Researcher: This site on a DUF4404 family protein from Oxalobacter mixes greasy methionines with charged side chains and exposed backbone. An antibody Fv has to cover the first without leaving the others short of polar partners.

The target is: MICFNEKGDVRMQKIKDKLDQIQTHLSSTQGLDPALKQEYRELDDNIRKMMAVKNENAASDLAIMDSDARRIAAKFEVKHPHVGGLIRQLADILQSMGV

The starting Fv is: VH: QVQLVQSGAEVKKPGSSVKVSCKASGYTFSTLNAHWVRQAPGQGLEWMGEIVLAFDEIDYNQRFKGRVTITADESTSTAYMELSSLRSEDTAVYYCARRELVGGGIETIWGQGTLVTVSS VL: DIVMTQTPLSLSVTPGQPASISCRSSQSLESGAFNNWLHWYLQKPGQSPQLLIYEISKRASGVPDRFSGSGSGTDFTLKISRVEAEDVGVYYCMQSYSVTSTFGQGTKLEIK

The predicted pose of the binder on its target:
Amino acid sequence: MICFNEKGDVRMQKIKDKLDQIQTHLSSTQGLDPALKQEYRELDDNIRKMMAVKNENAASDLAIMDSDARRIAAKFEVKHPHVGGLIRQLADILQSMGV
Amino acid sequence: QVQLVQSGAEVKKPGSSVKVSCKASGYTFSTLNAHWVRQAPGQGLEWMGEIVLAFDEIDYNQRFKGRVTITADESTSTAYMELSSLRSEDTAVYYCARRELVGGGIETIWGQGTLVTVSS
Amino acid sequence: DIVMTQTPLSLSVTPGQPASISCRSSQSLESGAFNNWLHWYLQKPGQSPQLLIYEISKRASGVPDRFSGSGSGTDFTLKISRVEAEDVGVYYCMQSYSVTSTFGQGTKLEIK
Repeated sequence: MICFNEKGDVRMQKIKDKLDQIQTHLSSTQGLDPALKQEYRELDDNIRKMMAVKNENAASDLAIMDSDARRIAAKFEVKHPHVGGLIRQLADILQSMGV
Repeated sequence: QVQLVQSGAEVKKPGSSVKVSCKASGYTFSTLNAHWVRQAPGQGLEWMGEIVLAFDEIDYNQRFKGRVTITADESTSTAYMELSSLRSEDTAVYYCARRELVGGGIETIWGQGTLVTVSS
Repeated sequence: DIVMTQTPLSLSVTPGQPASISCRSSQSLESGAFNNWLHWYLQKPGQSPQLLIYEISKRASGVPDRFSGSGSGTDFTLKISRVEAEDVGVYYCMQSYSVTSTFGQGTKLEIK
């Protein structure tokens, strides 16, 4: 399990909770574009993989995932603004992990 | 590039309070974080506390025993640090700092400092 | 609190010569996923501090490559391969591993 610092367990739990919250909303959203759902699933998987292993490039990986999250959020906001907003909140959390 | 601008110098009497502001400018609003550090004349740096809004975290150096209150107003991109029950040994320059994750690296941006003088 | 101990507290260096500053923490700063919570700041005379090295060995933007950091666990070192006049100031190590961040006492670097 990845640990960032003394605050790391709390911060990782917030990431996991946000990921779970988004999955719950995706599961209950009808008419969702399968390709867009898959883009989010890949982001979710990449974030969970990053948290699971030691990675001396973690700051670089976080920056990429932050950028991806914001791009995906913008796509969701077109027809699914609530889900898009949650993904944007995920991006804000990722941006702050090394703070 | 983000710049941090702090409120001006203050002269205070013992027993009173001071509230220093730290406004971020020159960049789009992102989730606010602020770290407060002070430096007494001729002395080293002392960390006072931090606020990281992305995690709803406000943490304080316990050596201040609840005299420090850190707040933020995200709508104006401003963080505040209030130090109460001032003593002469609280005379110091008070700095705010903001950390950013930029392109795989950490950057720290510092305010210009605010001199607080506590004297009778 | 994690105590950060710097040695020496003062250096006087001839320009062009190397300098080395040691920082020791009272407990290990290693964590599993991210390497490190040990940073170096420089405060030039009359200025706010500035980030010099983050995560033990990574140079902040605009910092010359004559500055390098190393170390692990509890022992960390900042090196300047060739000291220049603009390097004058006070160098602080700082840990951000704990909920309470702490600085070392500072090392004042002066030019002979």

Modeller: The structures and binding effects are all computed, with none measured. H: and L: mark the binder's heavy and light chains, and target residues have no prefix. Numbering is sequential along each chain.

Researcher: Framework residue L:W37 lies against F4 and N5, hydrogen-bonding to the F4 backbone. Would L:W37R make a poorer binder in the predictions?

Modeller: No, a far better predicted binder, and it becomes the running best. The pose shifts, and arginine bonds to the V99 backbone despite the nearby positive charge of R11. Removing the bulky ring may let the Fv settle differently.

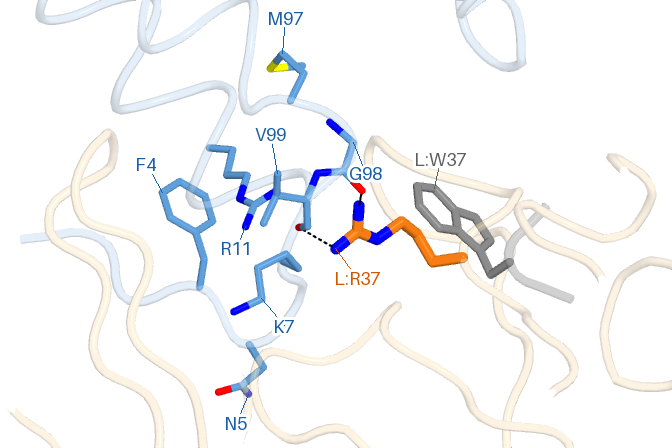
L:W37R near F4, N5, R11 and V99, with the old side chain gray, the new one orange and target residues blue. Only one of the repeated predictions is pictured each time, with dashes for its possible hydrogen bonds; only those that persist from model to model count as bonds in the text.

Researcher: L:G32, in CDR-L1, grazes D9 and K54. How's binding affected by L:G32R?

Modeller: It isn't, really, in the predictions, so the running best stands. Arginine forms a salt bridge with D9, but L:A33 loses its contacts there, perhaps an even trade.

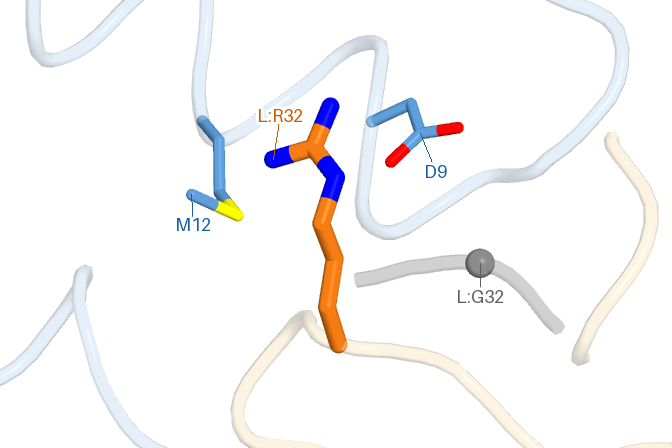
L:G32R near D9 and M12, with the old binder laid onto the new pose.

Researcher: Now pair L:G32R with L:K58N in CDR-L2, where lysine only brushes N57. True or false: this mutant is predicted to bind less tightly than the running best.

Modeller: False; it's predicted to bind more tightly, and both substitutions stay. L:R32 pairs with D9, and L:N58 bonds to the E56 backbone. Since L:G32R alone changes little, L:K58N seems to make the difference, possibly through that bond.

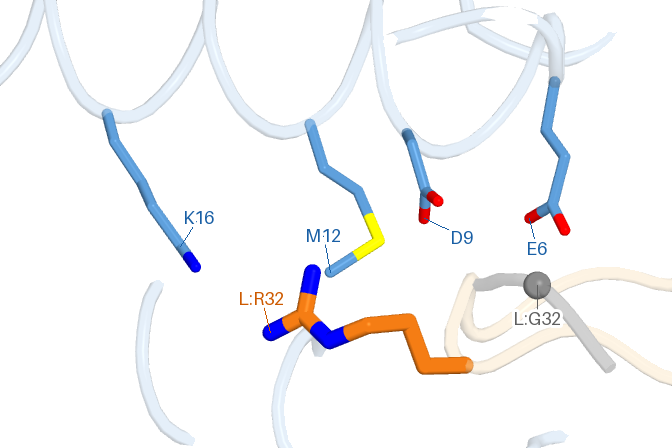
L:G32R near E6, D9, M12 and K16.

Researcher: H:G104, in CDR-H3, shares a backbone hydrogen bond with S60. What would happen with H:G104S?

Modeller: Predicted binding weakens, so glycine stays. Serine rests against S60, but the bond is gone. A side chain probably hinders that close backbone approach.

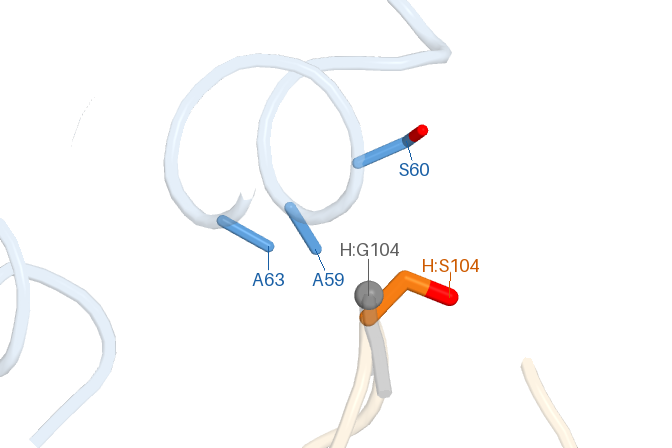
H:G104S near A59, S60 and A63.

Researcher: H:T31 in CDR-H1 touches D92, and H:V52 in CDR-H2 touches V99. Would H:T31V with H:V52E make a poorer binder?

Modeller: Yes, a far poorer one by prediction, and neither is kept. No reliable pose emerges, so contacts can't explain it. A charge beside hydrophobic V99 could be costly, but the two effects aren't separated.

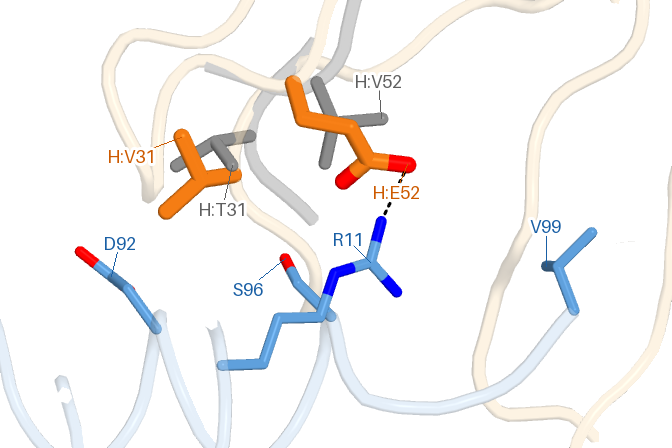
H:V52E and H:T31V with R11, D92, S96 and V99.

Researcher: L:R37 now lies against K7, near R11, and bonds to the M97 backbone. How's binding affected by the reversal, L:R37W?

Modeller: Negatively, by a large computed margin, so arginine stays. Tryptophan meets N5 and G8, while the M97 bond and the L:R32 salt bridge disappear. Again, the ring seems to suit this spot badly.

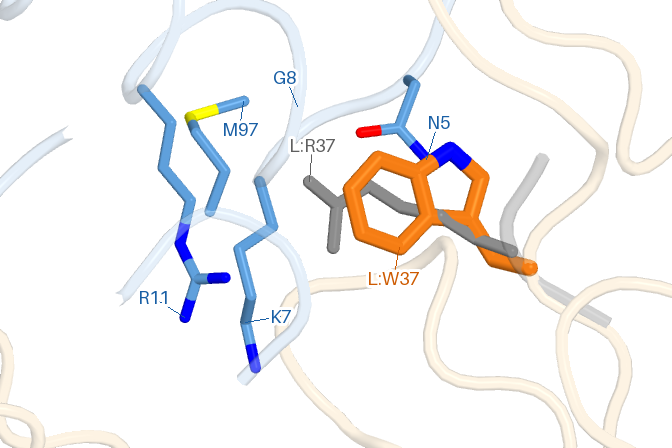
L:R37W near N5, K7, G8, R11 and M97.

Researcher: Take H:E100Q and H:I106Y in CDR-H3, with L:Y97N in CDR-L3. H:E100 has no lasting contact, H:I106 touches G98, and L:Y97 bonds to E6 and the K7 backbone. True or false: predicted binding is less tight.

Modeller: False; it's modelled as tighter, and all three carry forward. H:Y106 contacts A59 and G98 and bonds to the Q95 and G98 backbones. H:Q100 stays unengaged, and L:N97 keeps only the K7 bond. Tyrosine's mix of packing and hydrogen bonding is a plausible contributor, though no substitution is isolated.

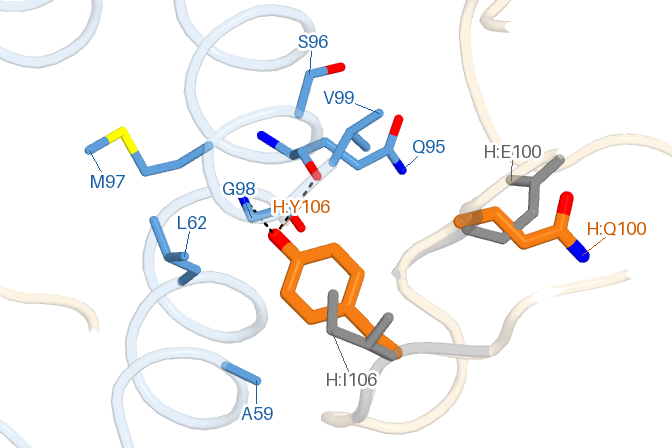
H:I106Y and H:E100Q with A59, Q95 and G98.

Researcher: H:F55, in CDR-H2, nestles among R11, K14, I93, S96 and M97. Suppose H:F55W were introduced. What would happen?

Modeller: Binding is expected to weaken greatly, so phenylalanine stays. Tryptophan adds contact with I15 and a bond to the S96 backbone, but H:E50 loses its salt bridge with R11. The larger ring may displace its neighbours.

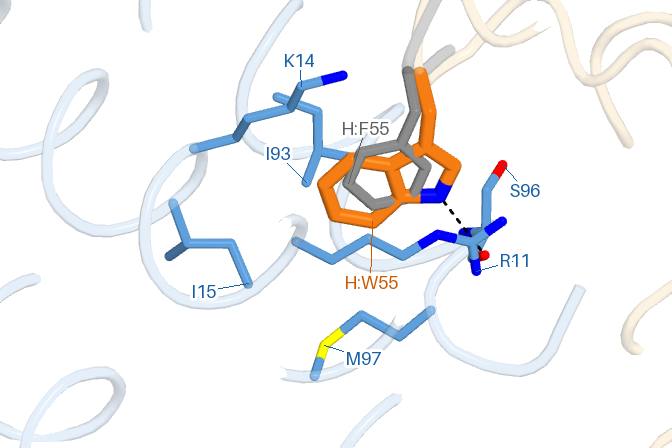
H:F55W among R11, K14, I15, I93, S96 and M97.

Researcher: Consider H:F55L in that pocket, with H:T31N at the D92 contact and L:S31K in CDR-L1, where serine's backbone bonds to K54. Would this be a poorer binder?

Modeller: No, it's predicted to be about as good, and the running best is unchanged. Leucine still meets R11, I93 and S96, H:N31 only skims D92 and Q95, and L:K31 keeps the bond while reaching N55. A smaller hydrophobe seems tolerable in the pocket, though gains and losses could cancel.

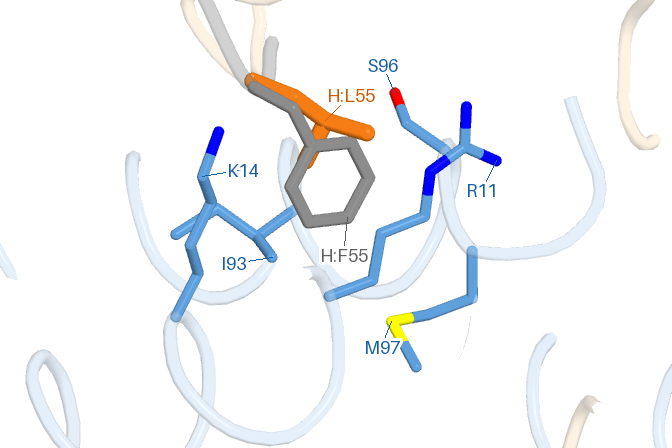
H:F55L with R11, K14, I93, S96 and M97.

Researcher: L:Y54, in CDR-L2, leans on A59. How's binding affected by L:Y54D?

Modeller: Hardly at all, as modelled, and it isn't adopted. Aspartate makes no persistent contact, which suggests the tyrosine's contact is dispensable.

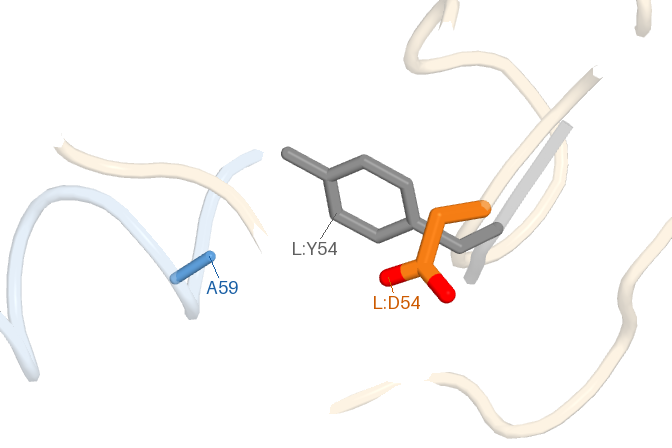
L:Y54D near A59.

Researcher: Its neighbour L:E55 just grazes A58, A59 and G98. True or false: the L:E55R mutant is predicted to bind less tightly.

Modeller: True, predicted binding is far weaker, so glutamate stays. Arginine only brushes E56 and A58, while CDR-L1 loses contacts with K54, G8 and M12. The local contacts don't explain so large an effect.

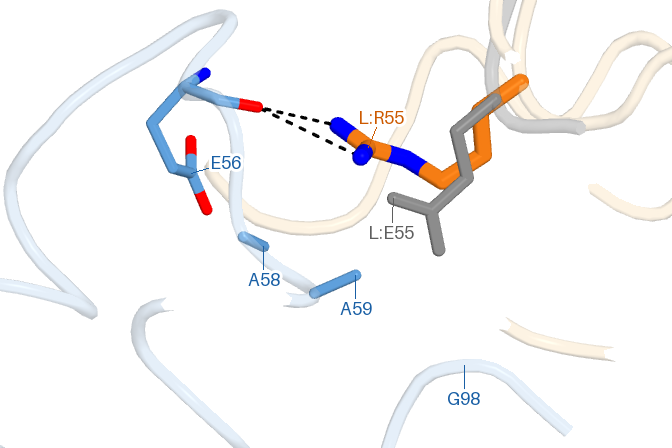
L:E55R near E56, A58, A59 and G98.

Researcher: L:F34, in CDR-L1, sits among M12, M50, M51, A58, L62 and M97, with a backbone bond to N55. H:Y106 holds A59, Q95 and G98. What would happen with H:Y106V and L:F34G together?

Modeller: Computed binding weakens sharply, and both are dropped. The pose shifts, leaving valine scarcely reaching A59 and glycine scarcely reaching K54. Lost aromatic packing is the likely cause, though each ring's share is unknown.

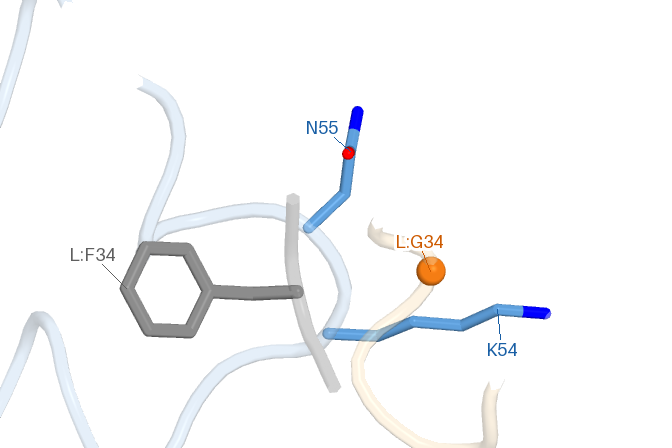
L:F34G near K54 and N55, with the old binder laid onto the new pose.

Researcher: H:L101, in CDR-H3, contacts A59, L62, A63 and Q95, while L:S96, in CDR-L3, skims K7. Would H:L101F with L:S96Y make a poorer binder?

Modeller: Yes, a much poorer predicted binder, so neither stays. Phenylalanine keeps the same partners, and tyrosine engages K7, R11 and V99. However, H:H35 loses V99, H:E50 loses R11, and H:G104 loses its S60 bond. Extra bulk at either position may crowd the interface.

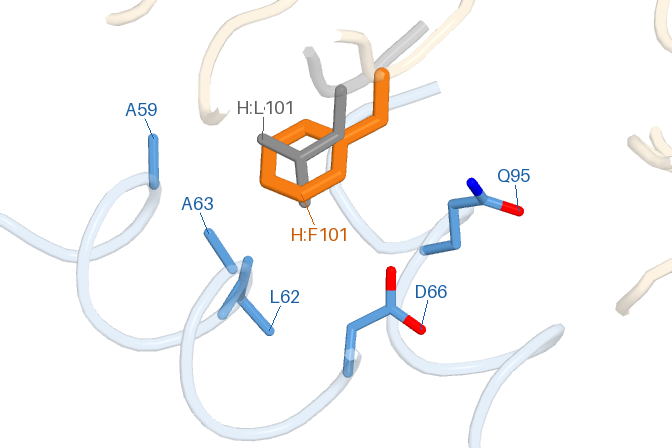
H:L101F near A59, L62, A63 and Q95.

Researcher: H:E57, in CDR-H2, forms a salt bridge with R11, and L:F34 fills its methionine-rich pocket. How's binding affected by H:E57M with L:F34L?

Modeller: Very negatively in the predictions, and the pair is set aside. Methionine merely brushes V10 and R11, and leucine reaches only M12, M50 and M97. The lost charge pair, the emptier pocket or both could be responsible.

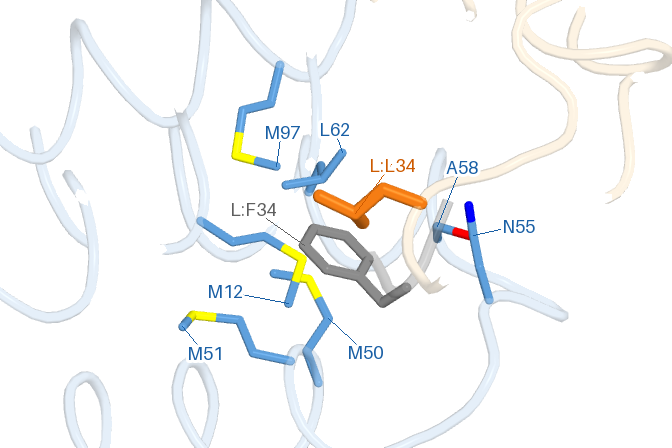
L:F34L with M12, M50, M51, A58, L62 and M97.

Researcher: Combine H:F55L in the I93 pocket, H:Y106W where tyrosine bonds to Q95 and G98, and L:R37Q where arginine meets K7 and M97. True or false: predicted binding is less tight.

Modeller: False; it's predicted to be roughly equal, so the running best stands. Leucine keeps most pocket contacts, tryptophan covers M97, G98 and V99, and glutamine has no stable partner. Unless the others compensate, avoiding tryptophan at L:37 may matter more than having arginine.

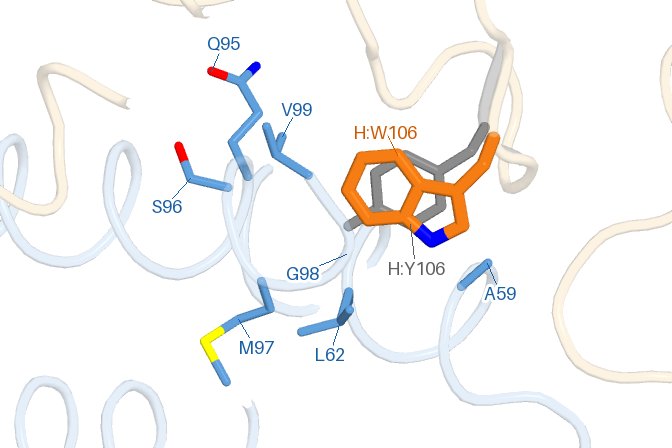
H:Y106W near A59, Q95, M97, G98 and V99.

Researcher: Which design comes out best overall?

Modeller: The one carrying L:G32R, L:W37R, L:K58N, L:Y97N, H:E100Q and H:I106Y. It's predicted to bind far better than the start, with a confidently modelled interface.

Its sequence is: VH: QVQLVQSGAEVKKPGSSVKVSCKASGYTFSTLNAHWVRQAPGQGLEWMGEIVLAFDEIDYNQRFKGRVTITADESTSTAYMELSSLRSEDTAVYYCARRQLVGGGYETIWGQGTLVTVSS VL: DIVMTQTPLSLSVTPGQPASISCRSSQSLESRAFNNRLHWYLQKPGQSPQLLIYEISNRASGVPDRFSGSGSGTDFTLKISRVEAEDVGVYYCMQSNSVTSTFGQGTKLEIK

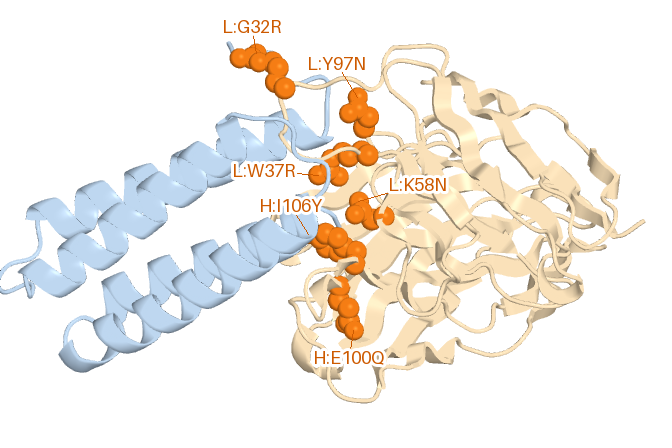
The final complex, with the target pale blue, the binder pale orange and side chains that differ from the start as orange spheres.

Researcher: What does this target want from a binder?

Modeller: The predictions favor hydrophobic side chains sized to their pockets: phenylalanine at L:34 among the methionines, phenylalanine or perhaps leucine at H:55, leucine at H:101, and an aromatic at H:106 beside G98. Around these, they favor acidic H:E50 and H:E57 facing R11, glycine at H:104, asparagine at L:58, and arginine or possibly glutamine at L:37. Several of these preferences rest on combined substitutions or contacts alone.

They disfavor tryptophan at L:37 or H:55, arginine at L:55 and, less certainly, an acid at H:52 or more bulk at H:101 and L:96. A larger side chain can gain contacts of its own while costing its neighbours theirs.